# Redesigning an antibody Fv against an L,D-transpeptidase domain protein

The target is a protein from Pseudomonadota that contains an L,D-transpeptidase catalytic domain. The sequence used here may be a single domain of the full protein.

Target sequence: MSLSPPALLPEAERADLIRVWKARRWMAVYRDGIERAAFPVALGFAPQGHKREQGDGRTPEGEYIISGRNPRSRFHLSLRVSYPGPDDALQAREHGVDPGGDIMVHGTPSGRDGDWTQGCIAVSDAHVEWLWQRVAIGTRIVIAP

The binder is an antibody Fv, with heavy (HC) and light (LC) chains each numbered sequentially from the first residue.

Starting design: VH: QVQLQQSGAELVKPGASVKLSCKASGYTFTDYDMYWVKQRPGQGLEWIGEIDTETGKTNFNEKFKSKATLTVDKSSSTAYMQLSSLTSEDSAVYYCTRDFYIDYWGQGTLVTVSA VL: DIQMTQSPASLSVSVGETVTITCRASENIYNLLAWYQQKQGKSPQLLVYAADNLADGVPSRFSGSGSGTQYSLKINSLQSEDFGSYYCQHGVNGKKTFGGGTKLEIK

Structure prediction before any mutation:
Amino acid sequence: MSLSPPALLPEAERADLIRVWKARRWMAVYRDGIERAAFPVALGFAPQGHKREQGDGRTPEGEYIISGRNPRSRFHLSLRVSYPGPDDALQAREHGVDPGGDIMVHGTPSGRDGDWTQGCIAVSDAHVEWLWQRVAIGTRIVIAP
Amino acid sequence: QVQLQQSGAELVKPGASVKLSCKASGYTFTDYDMYWVKQRPGQGLEWIGEIDTETGKTNFNEKFKSKATLTVDKSSSTAYMQLSSLTSEDSAVYYCTRDFYIDYWGQGTLVTVSA
Amino acid sequence: DIQMTQSPASLSVSVGETVTITCRASENIYNLLAWYQQKQGKSPQLLVYAADNLADGVPSRFSGSGSGTQYSLKINSLQSEDFGSYYCQHGVNGKKTFGGGTKLEIK
Repeated sequence: MSLSPPALLPEAERADLIRVWKARRWMAVYRDGIERAAFPVALGFAPQGHKREQGDGRTPEGEYIISGRNPRSRFHLSLRVSYPGPDDALQAREHGVDPGGDIMVHGTPSGRDGDWTQGCIAVSDAHVEWLWQRVAIGTRIVIAP
Repeated sequence: QVQLQQSGAELVKPGASVKLSCKASGYTFTDYDMYWVKQRPGQGLEWIGEIDTETGKTNFNEKFKSKATLTVDKSSSTAYMQLSSLTSEDSAVYYCTRDFYIDYWGQGTLVTVSA
Repeated sequence: DIQMTQSPASLSVSVGETVTITCRASENIYNLLAWYQQKQGKSPQLLVYAADNLADGVPSRFSGSGSGTQYSLKINSLQSEDFGSYYCQHGVNGKKTFGGGTKLEIK
């Protein structure tokens, strides 16, 4: 009775770049330099500045990849961002803190407004469904301030 | 404030070409794509295509791929659309607009193709 | 390519009425849909993006809704400045196709 999420589309129809502009609360998705879709996002509850440690409520800034796919997320579908990267881990170690992790692009439960995550990037359930079919592990994601 | 200022009306003969301009101000030109839209008198809107103002890469509605050429001049923050081999079907108002969902529209340029 | 069917093509209504305009897509467009208003003699203006997000400065009597293949723009308590033409547009898979438009005339 459970339905599996849709399979990835053929490679030629997949995204090769995701861009997020935190100040704009905006995501755009590209293939071969052509924007394929764009939509609003919600950020972590402390949306200013790059994530530095577990629990700070900030959304990371920088260049990452999609490193995982979870079809059974509590937030519908989720795509894992490769935070912390090497530079993030180094900075956290120098400050004696846990950099955190588990930064996802995921869906949105009903009744959520504004920037409500712990640092993840939330989109609507319809938008994460669109992403799911087009975003493979290894897809670049660039998160700007 | 964001502004898209389009060039003035054009009266041209069939078979000729025309180059329309769209000068942007009030924002960083290369941060946003530029879109072009056609509207014939009394008719609806048609998307012509878009240009990435940073890279110059274009994406077209297939209907207009052989009709329109899109370019930019970053130094003057100006986008251009050249329409070739004009016919009466090309008589329309042409709009430039910034990005799909972040909506600033130029005032439109009327092109009239007349013998 | 995704076909967009907008209805009605025209509508004659009185000030104070509630109006609903619909767009149907030939396949799922994942809420990647915008609504525009064009007043006579003017450039179009964005009303709604991503199906249900009101653009800045748009009065709250406007709302967008829908999912999948069916989307609507609703105008509650129509005002005289609301007459003109309305267009939906999808932005899926690198294409930005407009619906055929709805001409809203004040009775």

The target site combines a strand surface (Trp26 and Ile34 through Pro40), the loop residues Asp32 and Gly33, and a helical face bearing Ala126, His127, Glu129, Trp130, Gln133 and Arg134. Arg24 lies on another helical segment.

All complex structures here are predicted, and all effects on binding are computed from them rather than measured. Each mutant is made from, and compared with, the working design, which is the best design up to that point. Residues labelled HC or LC belong to the binder, and the others to the target.

## LC N93S

The predicted effect of LC N93S is a large drop in affinity. LC Asn93, in CDR-L3, forms a backbone-to-backbone hydrogen bond with Arg36, whereas the serine mutant cannot be placed reliably on the target. Serine has the same backbone groups, so the asparagine side chain probably contributes something further, perhaps by shaping the loop. The starting design remains the working design.

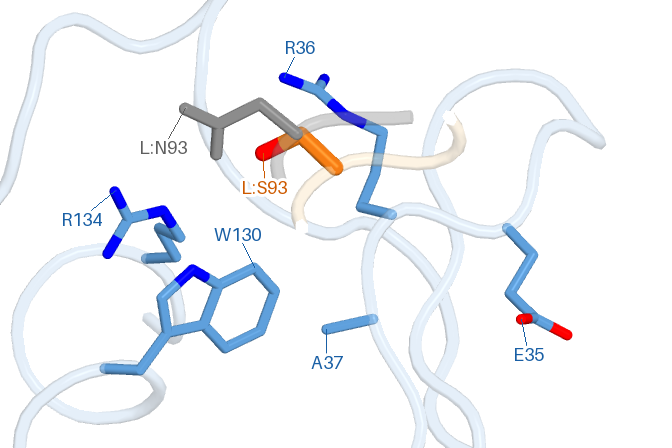
LC N93S is overlaid on the earlier pose near target Arg36, Trp130 and Arg134, with the old side chain gray, the new one orange and target residues blue. These views use one predicted model apiece and draw its polar contacts as dashes; the description keeps to bonds found in a majority of the models.

## HC N59R

HC N59R probably gives a much weaker binder. HC Asn59, in CDR-H2, rests against Ile34, and with arginine there the model finds no convincing binding mode. A long, positive side chain may be a poor match for a hydrophobic contact with target arginines nearby. Asparagine stays.

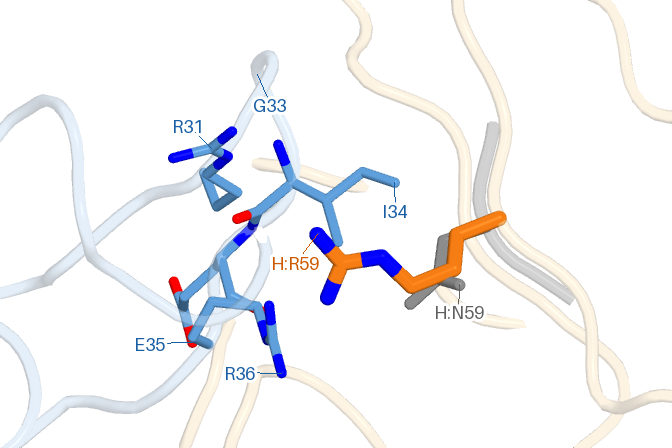
HC N59R is overlaid on the earlier pose near target Arg31, Ile34 and Arg36.

## HC T58V and LC N93T

Together, HC T58V and LC N93T are expected to weaken binding greatly. HC Thr58, in CDR-H2, only grazes Ile34, while LC Asn93 bonds to the Arg36 backbone. The mutant has no dependable docked structure. Valine removes a hydroxyl and threonine adds a branch close to the CDR-L3 backbone, but their effects cannot be separated. Neither swap is kept.

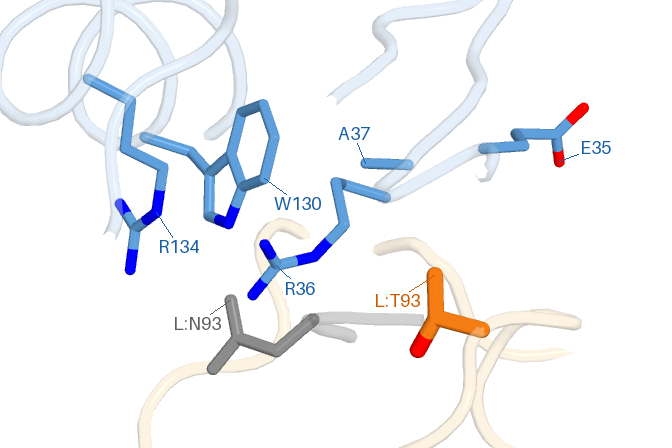
LC N93T is overlaid on the earlier pose beside target Arg36, Trp130 and Arg134.

## LC Y30I

What LC Y30I does, in the model, is reduce binding. LC Tyr30, in CDR-L1, lies against Ala126, Glu129 and Trp130, and its backbone hydrogen-bonds to His127. With isoleucine, the placement of the Fv becomes uncertain. A flat aromatic ring probably covers this helical face better than a compact, branched side chain, so hydrophobicity alone seems insufficient. Tyrosine is retained.

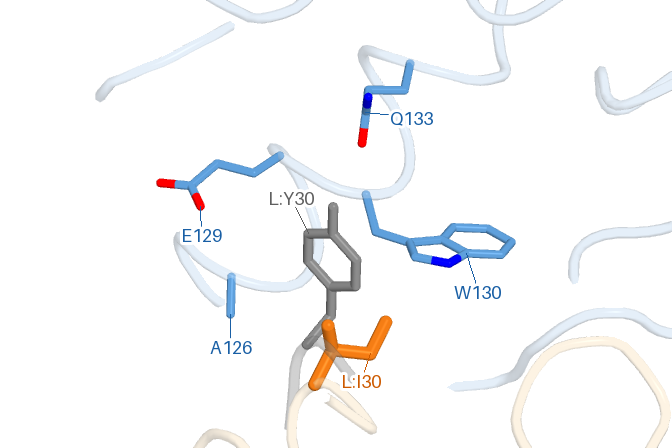
LC Y30I is shown with target Ala126, Glu129, Trp130 and Gln133.

## HC Y101L

HC Y101L pushes predicted binding sharply upward. HC Tyr101, in CDR-H3, contacts both Trp26 and Ala38, and leucine keeps only the Trp26 contact. The neighbouring HC Phe100 now settles against Arg24 and Trp26, while HC Asp99 loses its salt bridge to Arg24.

Since leucine itself gains no partner, the benefit plausibly comes from the rearranged loop. A phenyl ring suits both the indole of tryptophan and the flat guanidinium group of arginine. This mutant becomes the working design.

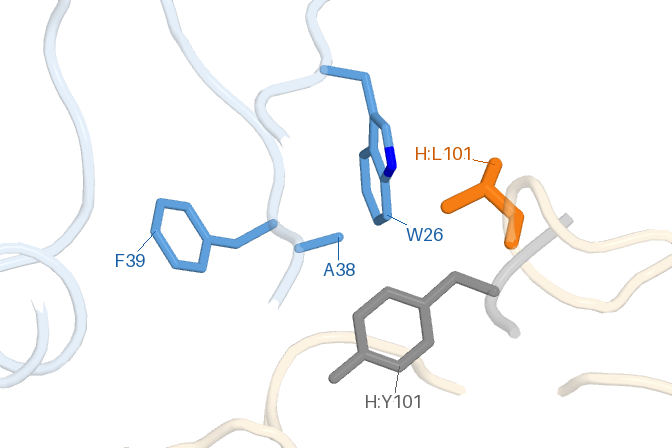
HC Y101L is shown with target Trp26, Ala38 and Phe39.

## LC G94A

The modelled effect of LC G94A is much lower affinity. LC Gly94, in CDR-L3, pairs with Arg36 through a backbone hydrogen bond, and the alanine mutant has no well-defined position on the target. Even a methyl group may crowd the strand, or the loop may need backbone angles that glycine adopts most easily. Glycine stays.

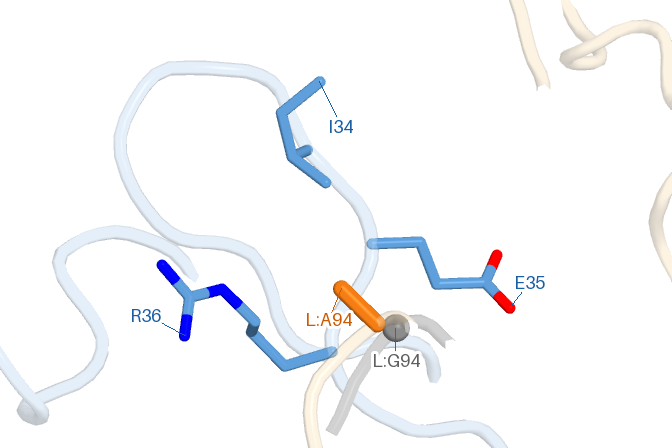
LC G94A is shown beside target Ile34, Glu35 and Arg36.

## LC G94N

LC G94N is also likely to be a far poorer binder, according to the prediction. The glycine's backbone bond to Arg36 again gives way to an uncertain complex. Asparagine tolerates glycine-like backbone angles better than most residues, so this result hints that there is little room for a side chain, whether polar or nonpolar. The working design is unchanged.

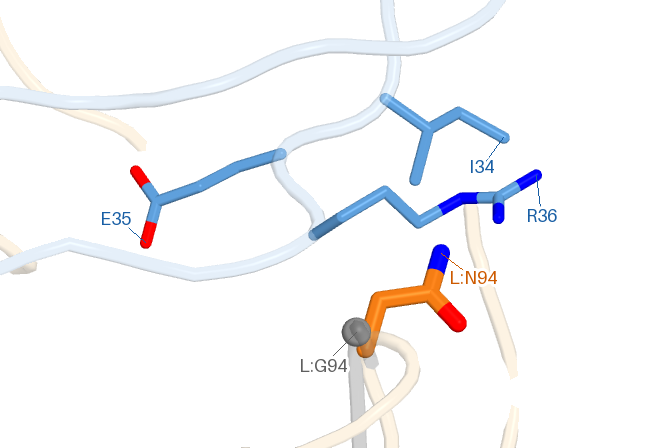
LC G94N is shown beside target Ile34, Glu35 and Arg36.

## LC G91W and LC N93S

LC G91W with LC N93S is expected to weaken binding severely. LC Gly91, in CDR-L3, makes only marginal contact with Arg36 and Ala37. In the current working design, LC Asn93 hydrogen-bonds to Trp130 as well as to the Arg36 backbone.

No trustworthy complex emerges for the mutant. Tryptophan may be too bulky here, but LC N93S alone gave a large predicted loss earlier and could account for the result. Both swaps are discarded.

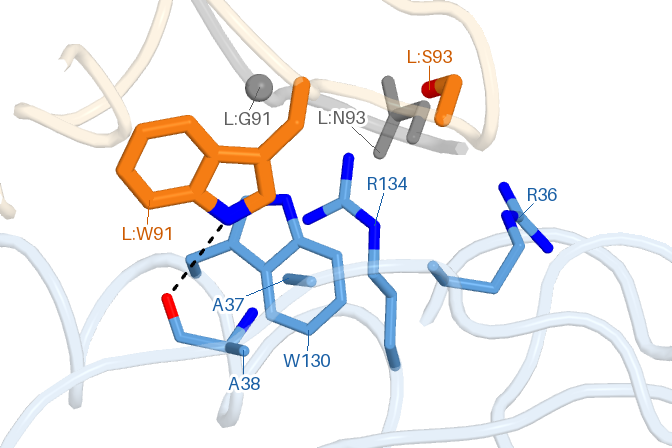
LC G91W and LC N93S are shown with target Arg36, Ala37, Trp130 and Arg134.

## HC D31I

What HC D31I does is lower the computed affinity. In the working design, HC Asp31 of CDR-H1 lies against Arg24 and forms a salt bridge with it. Isoleucine hardly reaches the arginine, and HC Phe100 loses its Arg24 contact too. The aspartate may therefore both complement the charge and hold Arg24 where the ring can meet it. Aspartate is retained.

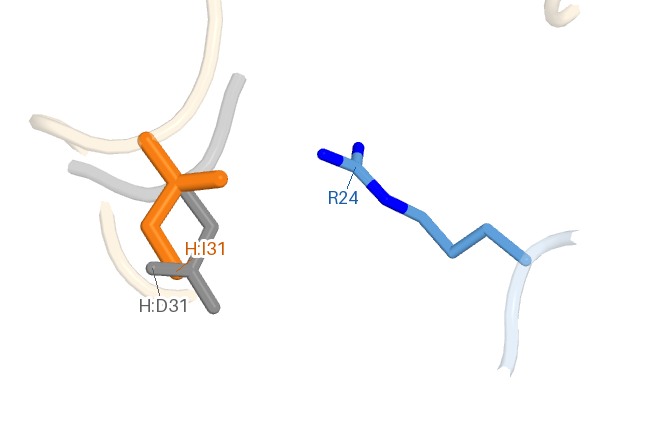
HC D31I is shown with target Arg24.

## HC F100L and LC N93I

HC F100L and LC N93I together drive predicted binding far downward. The first swap removes the ring that lies against Arg24 and Trp26. The second puts a hydrocarbon side chain at the position that hydrogen-bonds to Trp130 and the Arg36 backbone. The mutant cannot be docked with confidence, and either change could be responsible. Neither is carried forward.

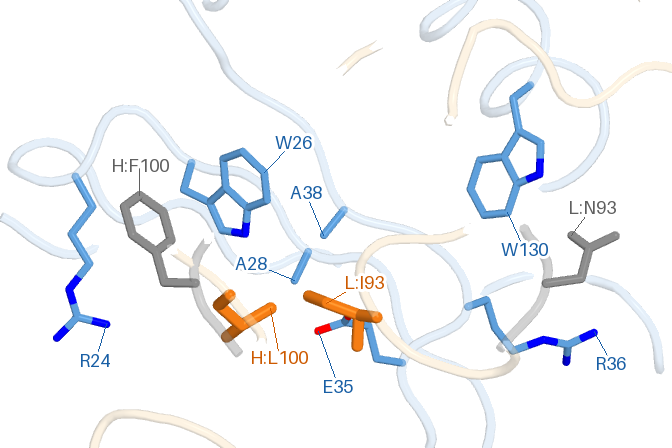
HC F100L and LC N93I are overlaid on the earlier pose with target Arg24, Trp26, Arg36 and Trp130.

## LC N93H

The predicted effect of LC N93H is lower affinity. Histidine preserves the backbone bond to Arg36 but loses the hydrogen bond that asparagine makes to Trp130. Its larger ring probably cannot put an acceptor in the same place, which suggests that geometry matters as well as polarity. The swap is dropped.

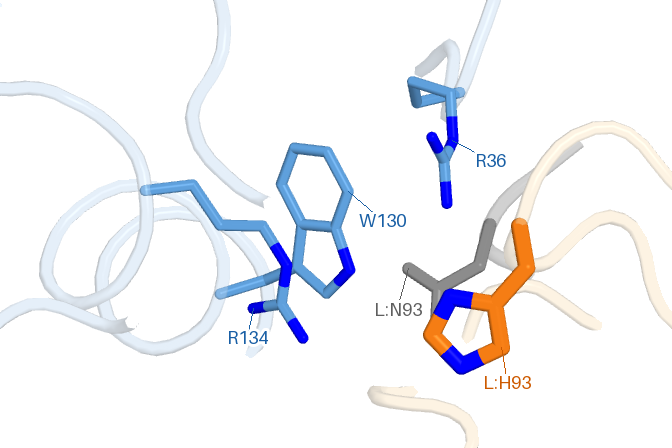
LC N93H is shown with target Arg36, Trp130 and Arg134.

## LC N93D

LC N93D probably makes a better binder, as modelled. Aspartate keeps both hydrogen bonds, to the Arg36 backbone and to Trp130. It also packs against Trp130 and gains a salt bridge to Arg134.

Aspartate has nearly the shape of asparagine, so it seems to preserve a fit that the other replacements disturb, while adding a negative charge beside an arginine. The working design now carries HC Y101L and LC N93D.

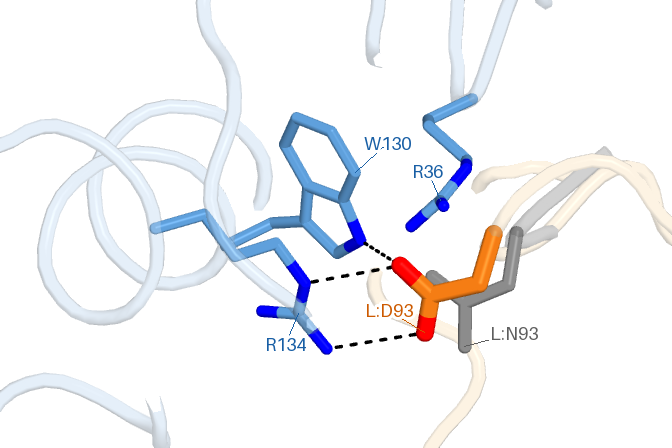
LC N93D is shown with target Arg36, Trp130 and Arg134.

## HC L101Y and HC I102F

HC L101Y with HC I102F is expected to improve binding. The restored tyrosine contacts Trp26 and Ala38 and hydrogen-bonds to the Ala38 backbone, which a leucine side chain cannot do. HC position 102, also in CDR-H3, makes no persistent target contact as either isoleucine or phenylalanine.

The surrounding contacts shift. HC Phe100 leaves Arg24 and Trp26 for Glu35 and Arg36, HC Asp99 regains its salt bridge to Arg24, and HC Tyr32 loses contact with that arginine.

Leucine was favored over tyrosine earlier, so the preference at HC position 101 may depend on the rest of the binder. HC Phe102 could reshape the loop indirectly, but neither swap can be credited alone. Both enter the working design.

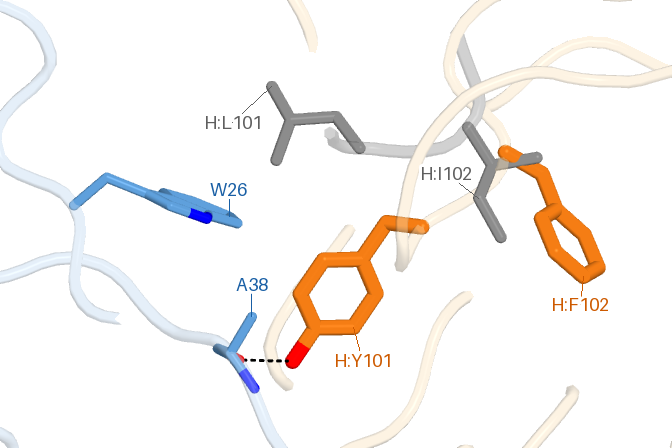
HC L101Y and HC I102F are shown with target Trp26 and Ala38, with the old binder overlaid on the new pose.

## HC D33E

In the model, HC D33E leaves binding about as it was. HC Asp33, in CDR-H1, sits close to the similarly charged Glu35, and so does the glutamate that replaces it. Lengthening the side chain presumably leaves any repulsion in place. Aspartate stays.

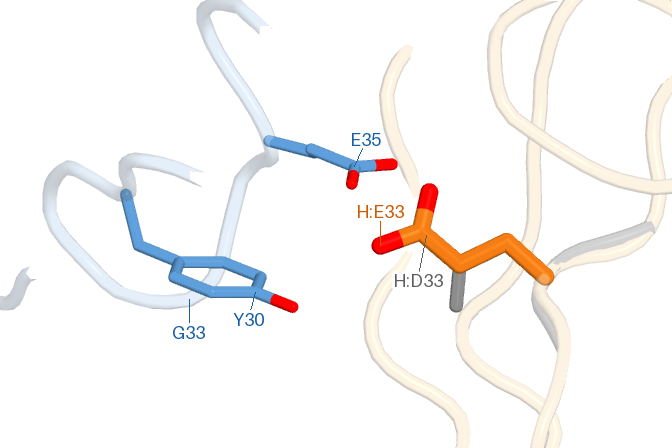
HC D33E is shown with target Tyr30, Gly33 and Glu35.

## HC D33W and HC D99S

HC D33W with HC D99S moves predicted binding little in either direction. The pair removes two negative charges from beside Glu35, and HC Trp33 lies against Gly33, Ile34 and Glu35. HC Tyr35 gains a hydrogen bond to Glu35, while HC Tyr32 regains contact with Arg24 and LC Gly94 recovers its backbone bond to Arg36.

HC Ser99, however, makes no lasting contact, so the salt bridge from this position to Arg24 is gone. Gains and losses may cancel, although the contacts alone do not settle this. The swaps are not adopted.

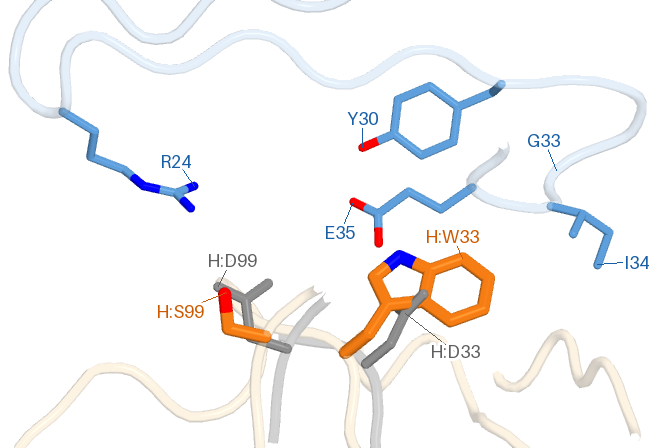
HC D33W and HC D99S are shown with target Arg24, Gly33, Ile34 and Glu35.

## The resulting design

The best design overall differs from the start by LC N93D and HC I102F, with HC position 101 back to tyrosine. It is predicted to bind far better than the starting Fv, and its interface is modelled with confidence.

Final design: VH: QVQLQQSGAELVKPGASVKLSCKASGYTFTDYDMYWVKQRPGQGLEWIGEIDTETGKTNFNEKFKSKATLTVDKSSSTAYMQLSSLTSEDSAVYYCTRDFYFDYWGQGTLVTVSA VL: DIQMTQSPASLSVSVGETVTITCRASENIYNLLAWYQQKQGKSPQLLVYAADNLADGVPSRFSGSGSGTQYSLKINSLQSEDFGSYYCQHGVDGKKTFGGGTKLEIK

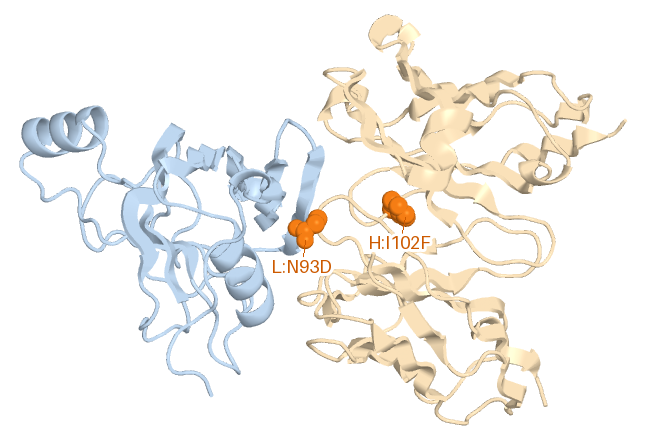
The whole final complex is shown with the target pale blue, the binder pale orange and the side chains that differ from the start as orange spheres.

## What this target wants from a binder

The predictions favor a CDR-L3 fitted closely to Arg36. Aspartate is the preferred residue tested at LC position 93, where it meets the Arg36 backbone, Trp130 and Arg134. Asparagine comes next, while serine and histidine are disfavored, as are the double mutants containing threonine or isoleucine. LC position 94 favors glycine.

The helical face favors the aromatic LC Tyr30 over isoleucine. LC Leu32, against Ala37, Phe39, His127 and Trp130, and LC Tyr49, against Trp26 and Pro40, also carry the modelled interface, though neither was varied.

On the strand surface, the favored CDR-H3 has HC Phe100 along Glu35 through Ala38 and HC Tyr101 against Trp26 and Ala38, with HC Phe102 making no steady contact. These positions are best judged together, since leucine at HC position 101 is preferred in another background. Arg24 appears to favor an acidic partner, supplied by HC Asp31 or HC Asp99 depending on the loop arrangement.

The predictions argue against arginine at HC position 59, isoleucine at HC position 31 and added side chains at LC position 94. Removing the like charges near Glu35 brings no net predicted gain in the one combination tested, which also gives up a salt bridge to Arg24.